# Designing a minibinder against a YdhG-like domain

The target is a YdhG-like domain-containing protein from Bacteroidota.

Target sequence: MELQEIQQKLHLLLKSFVPPLRVRKESHEMFEVCGTKPVMQGKQKVDGFYFASVVPKPKDIRFYFFPIYTHPKQFETLSQAMQKCLKGKSCFHFKKMDDALINELSNMVSLGVQLYRKDNLI

Starting binder sequence: NDLDFLDKLSPEEAEEVLRAFAEQYRKRARRSSLSAAEVAEEMEDLIDDARDFYSGVGDVEELKDFIRSH

Folding the sequences together gives this model.
Amino acid sequence: MELQEIQQKLHLLLKSFVPPLRVRKESHEMFEVCGTKPVMQGKQKVDGFYFASVVPKPKDIRFYFFPIYTHPKQFETLSQAMQKCLKGKSCFHFKKMDDALINELSNMVSLGVQLYRKDNLI
Amino acid sequence: NDLDFLDKLSPEEAEEVLRAFAEQYRKRARRSSLSAAEVAEEMEDLIDDARDFYSGVGDVEELKDFIRSH
Repeated sequence: MELQEIQQKLHLLLKSFVPPLRVRKESHEMFEVCGTKPVMQGKQKVDGFYFASVVPKPKDIRFYFFPIYTHPKQFETLSQAMQKCLKGKSCFHFKKMDDALINELSNMVSLGVQLYRKDNLI
Repeated sequence: NDLDFLDKLSPEEAEEVLRAFAEQYRKRARRSSLSAAEVAEEMEDLIDDARDFYSGVGDVEELKDFIRSH
């Protein structure tokens, strides 16, 4: 799967959860979604709690997924393939993607949305 | 400039973030399996990721933790 196709699939995945997510940035450099309720994030008042971003790079597609950072126990059982893409706690570098990874991401994003609803962030 | 996003931080906050990056640099520099060029490439990647993460989160404590988790 080519990088442009990976980027497009990640965009479509996140868009499939709008609503209850909201698109906050949509440019060639970054696609970002957040929650819909005004809230504090750190020391800042924000119009929606950060959820995820898709950022194309020359050699990979970067996927920043904040629910794994805020609820790490809920994401402990990532596949080996997914774990190899994870950098630090919440950033994935995708150079390749197959249907198995897409399906796992779909489940992860769905769970992230459920957690944000329970937290009243959407 | 890769580190321009730190201009939005207070001098104290910027120093704390730079210290977190320096810690990660030292970890990589100690690895005998990495050349100096490879360390530089990994650090460039980390700075790039940190900038993107911060643009979404906008919180210095989360940014420092993001850097340190690498």

All structures and binding outcomes here are computed predictions, not laboratory measurements.

## Helix 3 and the binder's tail

The first round changes the binder's Asp48 to Glu and His70 to Tyr. Asp48, on helix 3, forms salt bridges with the target's Lys57 and Arg62, while His70, in the tail, rests against the target's Lys87 and Gly88. Do these changes make the association less stable?

No, it is predicted to become more stable. Glu48 keeps only the Arg62 bridge, Tyr70 lies against Lys87, and the binder's Asp45 gains contact with the target's His93. This round cannot divide the credit. Both changes enter the parent sequence, the best design so far, on which each new variant is built.

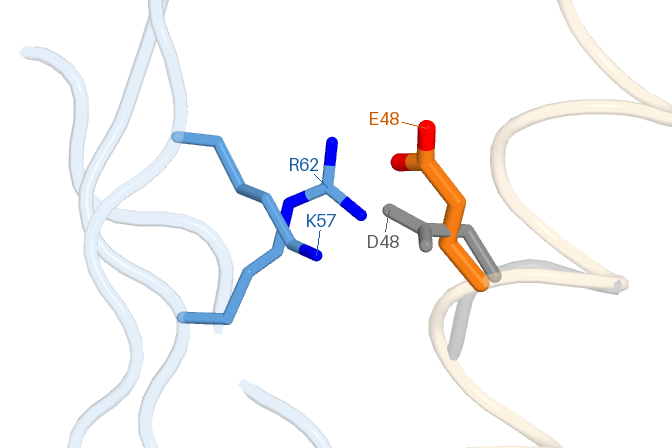
Asp48 to Glu beside the target's Lys57 and Arg62, with the old side chain gray, the new one orange and target residues blue. Each close-up shows one of several predicted models, with close polar atoms joined by dashes; the discussion ignores those that don't recur across predictions.

The binder's Asp49, on helix 3, forms a salt bridge with the target's Arg62, hydrogen bonds to its Tyr64 and His93, and packs against its Tyr64 and Cys91. What is the net effect of changing Asp49 to Arg?

A large net loss in predicted binding. The binder can no longer be placed reliably on the target. A long, positive side chain probably suits neither the space nor the charge beside Arg62.

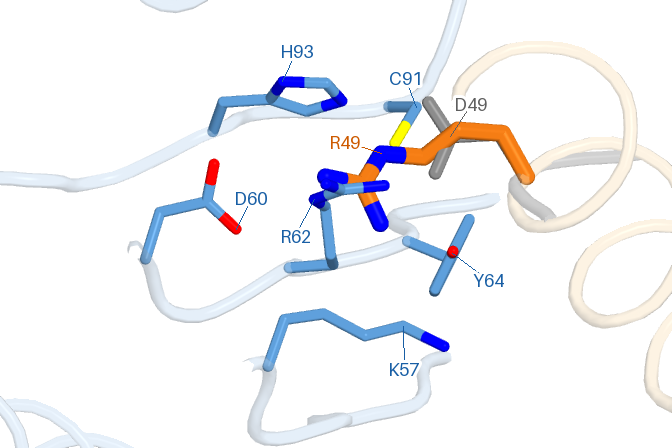
Asp49 to Arg, overlaid on the parent's pose, near the target's Arg62, Tyr64, Cys91 and His93.

Further along helix 3, Gly56 makes a backbone hydrogen bond to the target's Arg24. Is binding lower or higher after changing Gly56 to Leu?

Much lower, by prediction. Leu56 meets the target's Tyr50, and its backbone bonds to the target's Gln41 instead. Meanwhile the binder's Asp49 loses its packing against the target's Tyr64, and the binder's Asp52 loses the target's Met30 and Val55. Making room for a side chain seems to disturb how the helix sits.

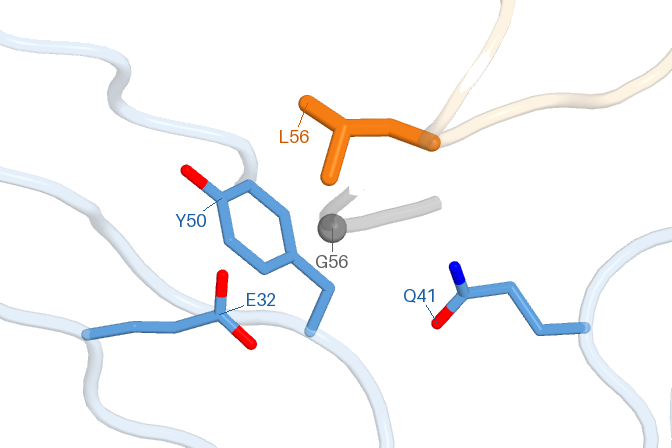
Gly56 to Leu, with the target's Glu32, Gln41 and Tyr50.

The next round changes the binder's Asp49 to Tyr, replacing the acid held among the target's Arg62, Tyr64, Cys91 and His93. Does this raise, lower or preserve binding?

It sharply lowers predicted binding, and no dependable arrangement of the complex emerges. Tyrosine can form hydrogen bonds, but its bulky, neutral ring is probably a poor substitute for a compact carboxylate.

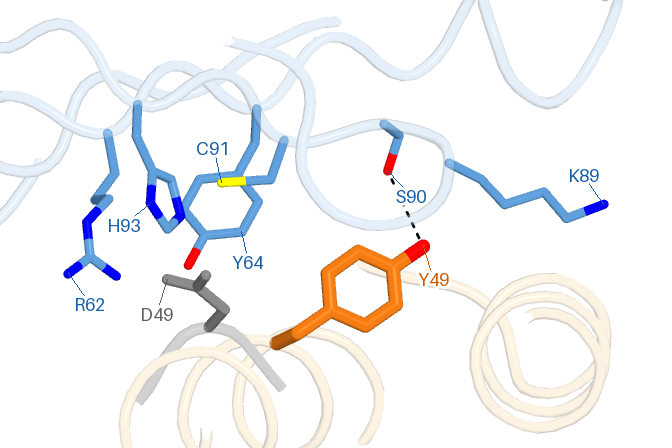
Asp49 to Tyr, with the target's Arg62, Tyr64, Cys91 and His93.

Ser55, on the binder's helix 3, makes a backbone hydrogen bond to the target's Lys25. Does changing Ser55 to Glu give a worse binder than the parent sequence?

No, their predicted binding is comparable. Glu55 forms a salt bridge with Lys25 and lies against both it and the target's Met30. The new ion pair may only repay the cost of taking water from the charges and ordering two flexible side chains. Ser55 stays.

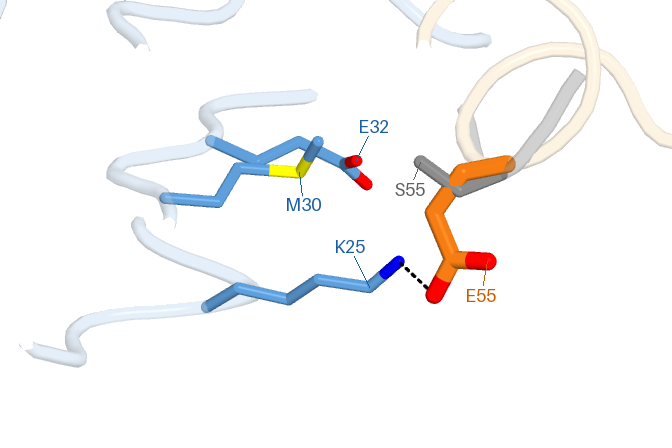
Ser55 to Glu, with the target's Lys25, Met30 and Glu32.

## Around the target's Tyr64 and Cys91

This round changes the binder's Gly56 to Phe and its Phe66 to Tyr. The glycine's backbone bonds to the target's Arg24, and the phenylalanine, on helix 4, touches the target's Cys91. Does the pair leave affinity intact?

No, predicted affinity drops. Phe56 settles against the target's Met30, Tyr50, Ser53 and Tyr64, with a backbone bond to its Gln41, while Tyr66 only grazes the target. The binder's Asp52 again loses the target's Met30 and Val55, and Ser55 loses its bond to the target's Lys25. The ring at 56 may gain contacts at its neighbors' expense, though Tyr66 could also contribute.

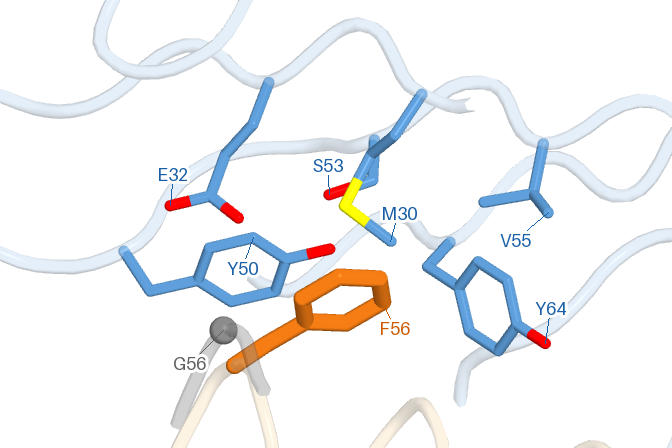
Gly56 to Phe, with the target's Met30, Tyr50, Ser53 and Tyr64.

Next the binder's Asp49 changes to Glu and its Tyr70 to Gln. Asp49 bonds to the target's Arg62, Tyr64 and His93, and Tyr70 leans on the target's Lys87. Is the association made less stable?

Yes, far less stable in the prediction. Glu49 still reaches Arg62 and His93 but lacks the hydrogen bond to Tyr64, and the binder's Asp45 and Glu48 both lose their bridges to Arg62. Gln70 makes little contact. One extra methylene at 49 may upset the whole network, although the tail change prevents a firm attribution.

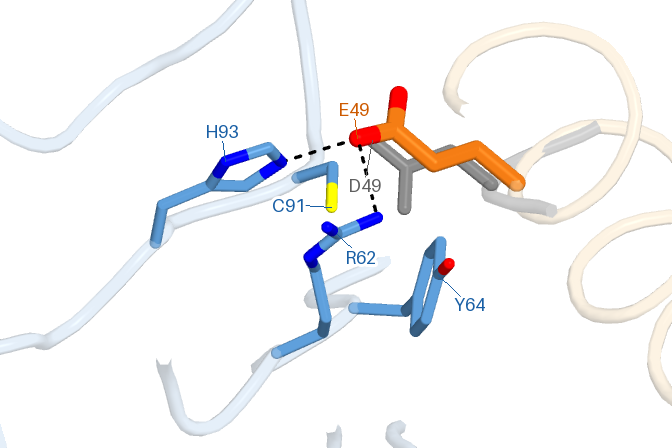
Asp49 to Glu, with the target's Arg62, Tyr64, Cys91 and His93.

The binder's Glu48 and Asp49 both pair with the target's Arg62. What is the net effect of exchanging them, Glu48 to Asp and Asp49 to Glu?

A large predicted loss, with the binder's position too uncertain to assign contacts. Total charge is unchanged, which suggests that the placement of each carboxylate matters.

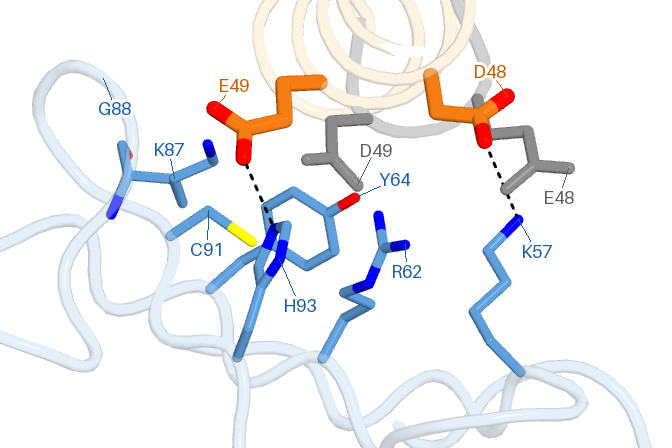
Glu48 to Asp and Asp49 to Glu, with the target's Lys57, Arg62, Tyr64 and His93.

Another round changes the binder's Asp49 to Ser and Gly56 to Asn. On the target, the aspartate engages Arg62, Tyr64, Cys91 and His93, and the glycine engages Arg24. Is binding lower or higher afterward?

Predicted binding is much lower. Ser49 touches Tyr64 and hydrogen bonds to Arg62, but cannot form a salt bridge. Asn56 bonds to the target's Tyr50 and Ser53 and touches its Met30, which the binder's Asp52 again loses. Both the missing charge and the added side chain are plausible causes.

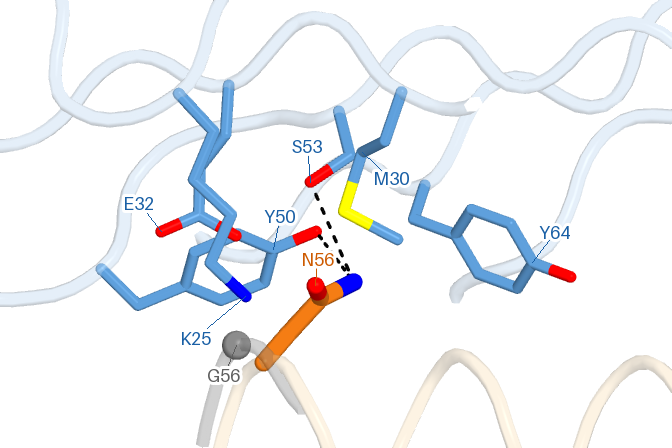
Gly56 to Asn, with the target's Met30, Tyr50 and Ser53.

## Helix 4 and the acidic face of helix 3

This round changes the binder's Asp49 to Leu and Glu62 to Ser. Asp49 bonds to the target's Arg62, Tyr64 and His93, while Glu62, on helix 4, lies against the target's Tyr69. Is binding raised, lowered or preserved?

It is predicted to be greatly lowered, and the modelled complex is unreliable. Leucine is close to aspartate in shape but can make none of its side-chain bonds, a likely cause. The part played by Ser62 is unknown.

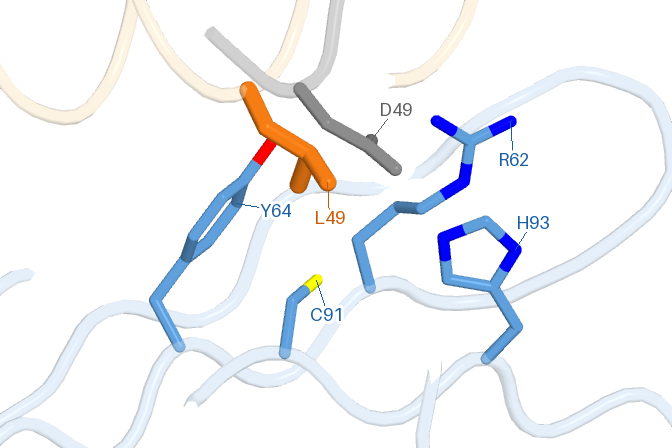
Asp49 to Leu, with the target's Arg62, Tyr64, Cys91 and His93.

At the end of the binder's helix 4, Ser69 rests against the target's Lys89. Is the Ser69 to His variant worse at binding than the parent sequence?

No, it is predicted to be better. His69 contacts the same lysine, and the binder's Gly56 loses its backbone bond to the target's Arg24. The ring may offer the lysine's hydrocarbon chain a broader surface, but the contacts do not clearly explain the gain. His69 joins the parent sequence.

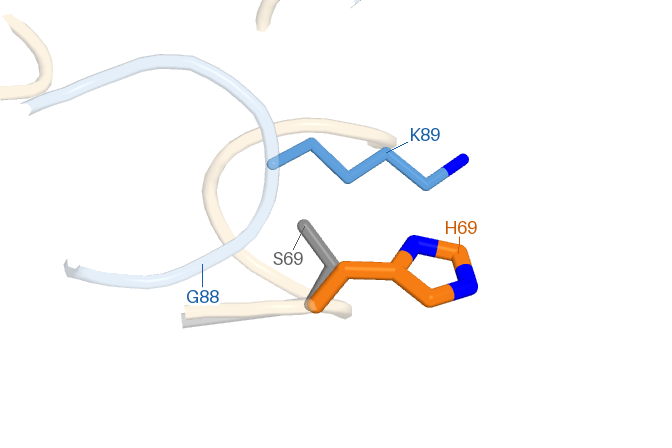
Ser69 to His, with the target's Gly88 and Lys89.

The binder's Glu48 forms a salt bridge with the target's Arg62. Does changing Glu48 to Asp, the starting residue, leave affinity intact?

No, computed affinity falls. Asp48 now only brushes the target's Lys57, Arg62 and Tyr64. Aspartate did form bridges in the starting design, but in this background glutamate's longer reach appears useful. That suggests Glu48 contributes to the first round's gain, and it stays.

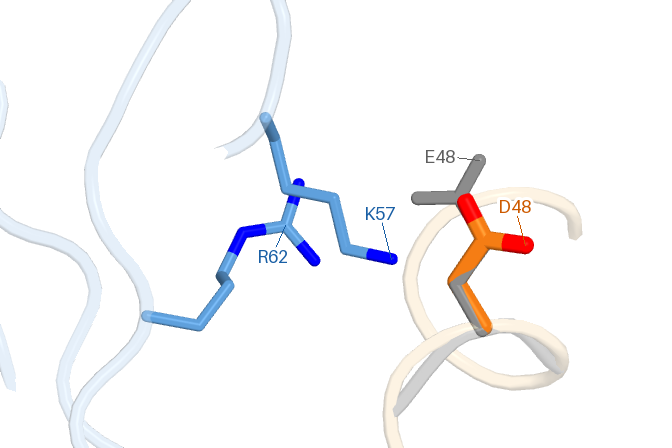
Glu48 to Asp, with the target's Lys57 and Arg62.

The binder's Asp49 still bonds to the target's Arg62, Tyr64 and His93 and touches its Cys91. Does Asp49 to Leu, made alone, destabilize the association?

Yes, the predicted association is far less stable, with no trustworthy placement of the binder. Leucine is thus enough to cause a large loss without Ser62. Hydrophobic contact apparently cannot replace the charge and hydrogen bonds here.

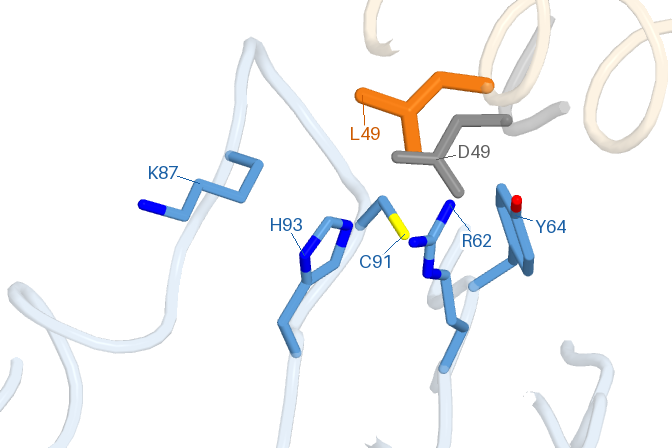
Asp49 to Leu, with the target's Arg62, Tyr64, Lys87, Cys91 and His93.

On the binder's helix 4, Glu62 touches the target's Phe66 and Tyr69. The binder's Asp65 packs against and hydrogen bonds to that tyrosine, and forms a salt bridge with the target's Lys89. What is the net effect of Glu62 to Trp with Asp65 to Ile?

A net gain in predicted binding. Trp62 lies against both aromatic rings, and Ile65 keeps the Tyr69 contact while giving up the polar bonds. The binder's Phe53 now reaches the target's Tyr50 and Tyr69, and its Val57 trades contact with Tyr50 for a backbone bond to the target's Gln41. Nonpolar side chains probably suit this aromatic patch better than acids do. Neither change is tested alone, and both enter the parent sequence.

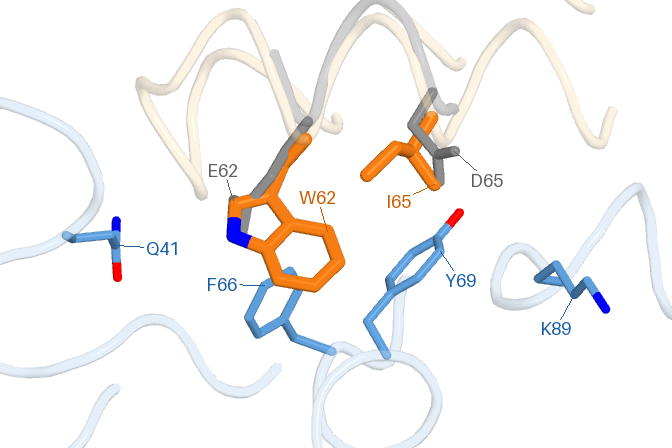
Glu62 to Trp and Asp65 to Ile, with the target's Gln41, Phe66, Tyr69 and Lys89.

## Helix 3 against the target's strands

This round changes the binder's Asp49 to Asn and Asp52 to Thr. Both aspartates hydrogen bond to the target's Tyr64. Asp49 pairs with the target's Arg62, while Asp52 pairs with its Lys57 and fits against its Met30, Val55 and Tyr64. Is binding lower or higher?

Far lower, the prediction indicates, and no new contacts can be trusted. The replacements are small and polar but neutral, so losing the salt bridges is a likely cause. Their separate effects are unresolved.

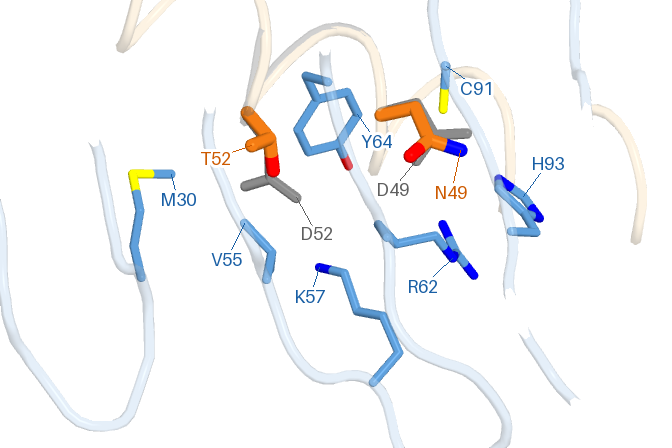
Asp49 to Asn and Asp52 to Thr, overlaid on the parent's pose, near the target's Lys57, Arg62, Tyr64 and His93.

The binder's Asp52 bonds to the target's Lys57 and Tyr64, and its Tyr70 touches the target's Lys87. Does Asp52 to Asn with Tyr70 to Ile raise, lower or preserve binding?

It lowers modelled binding steeply, leaving the binder without a well-defined position. Asparagine nearly matches aspartate in shape, which points to the charge at 52, although Ile70 may share responsibility.

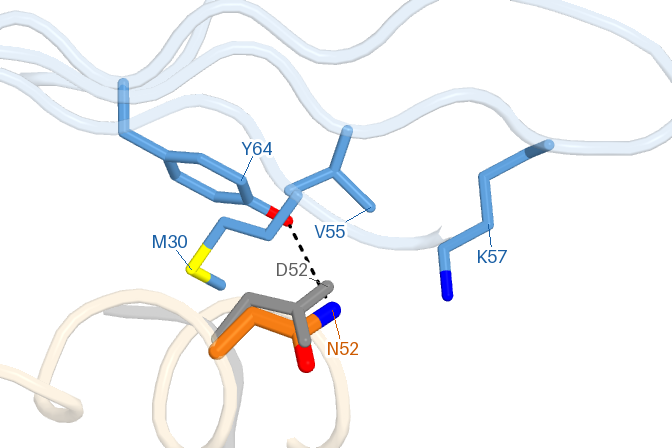
Asp52 to Asn, with the target's Met30, Val55, Lys57 and Tyr64.

The binder's Asp49 retains its bonds to the target's Arg62, Tyr64 and His93, and the backbone of its Gly56 now bonds to the target's Gln41. Is a variant with Asp49 to Ile and Gly56 to Leu worse at binding than the parent sequence?

Yes, it is predicted to be far worse, with no credible docking arrangement. Isoleucine removes the carboxylate, and Leu56 is unfavorable by itself in an earlier round, so both probably contribute. Neither is kept.

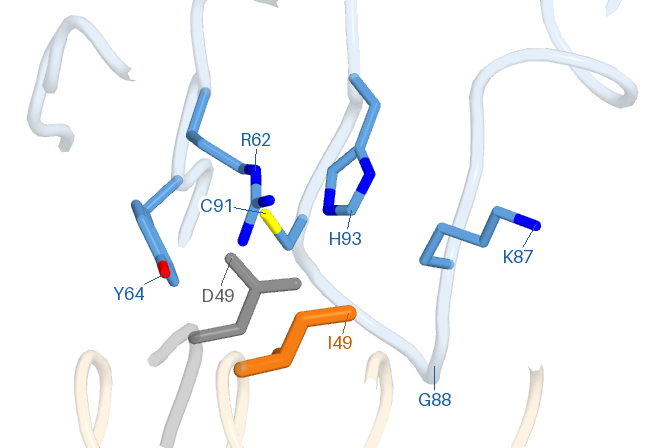
Asp49 to Ile, with the target's Arg62, Tyr64, Cys91 and His93.

## The whole interface

The best design overall carries Asp48 to Glu, Glu62 to Trp, Asp65 to Ile, Ser69 to His and His70 to Tyr. It is predicted to bind far better than the starting design, and its interface is modelled with confidence.

Final binder sequence: NDLDFLDKLSPEEAEEVLRAFAEQYRKRARRSSLSAAEVAEEMEDLIEDARDFYSGVGDVEWLKIFIRHY

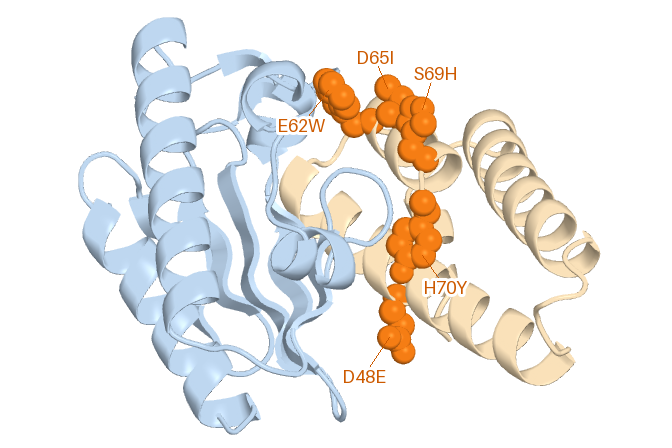
The final complex, with the target pale blue, the binder pale orange and side chains that differ from the start as orange spheres.

The predictions favor precisely placed acids on the binder's helix 3. Asp45, Glu48 and Asp49 gather around the target's Arg62, and the binder's Asp52 pairs with the target's Lys57. Position 49 appears to need both the charge and the short reach of aspartate, since every variant replacing it fares far worse. Position 48 does better with the longer glutamate. Aspartate also looks important at 52, though that evidence comes from paired changes.

Against the target's Phe66 and Tyr69, the predictions favor nonpolar surface, supplied by the binder's Trp62 and Ile65 together with its unchanged Phe53. At the binder's end, histidine is preferred to serine at 69, beside the target's Lys89. The binder's Tyr70 rests on the target's Lys87, but its own contribution is never isolated.

The predictions argue against neutralizing or shifting the central carboxylates, and against replacing the binder's Gly56, where a side chain can gain contacts while costing its neighbors theirs. An extra salt bridge, as at binder position 55, need not improve predicted binding, so a new contact is best judged by how the whole interface responds.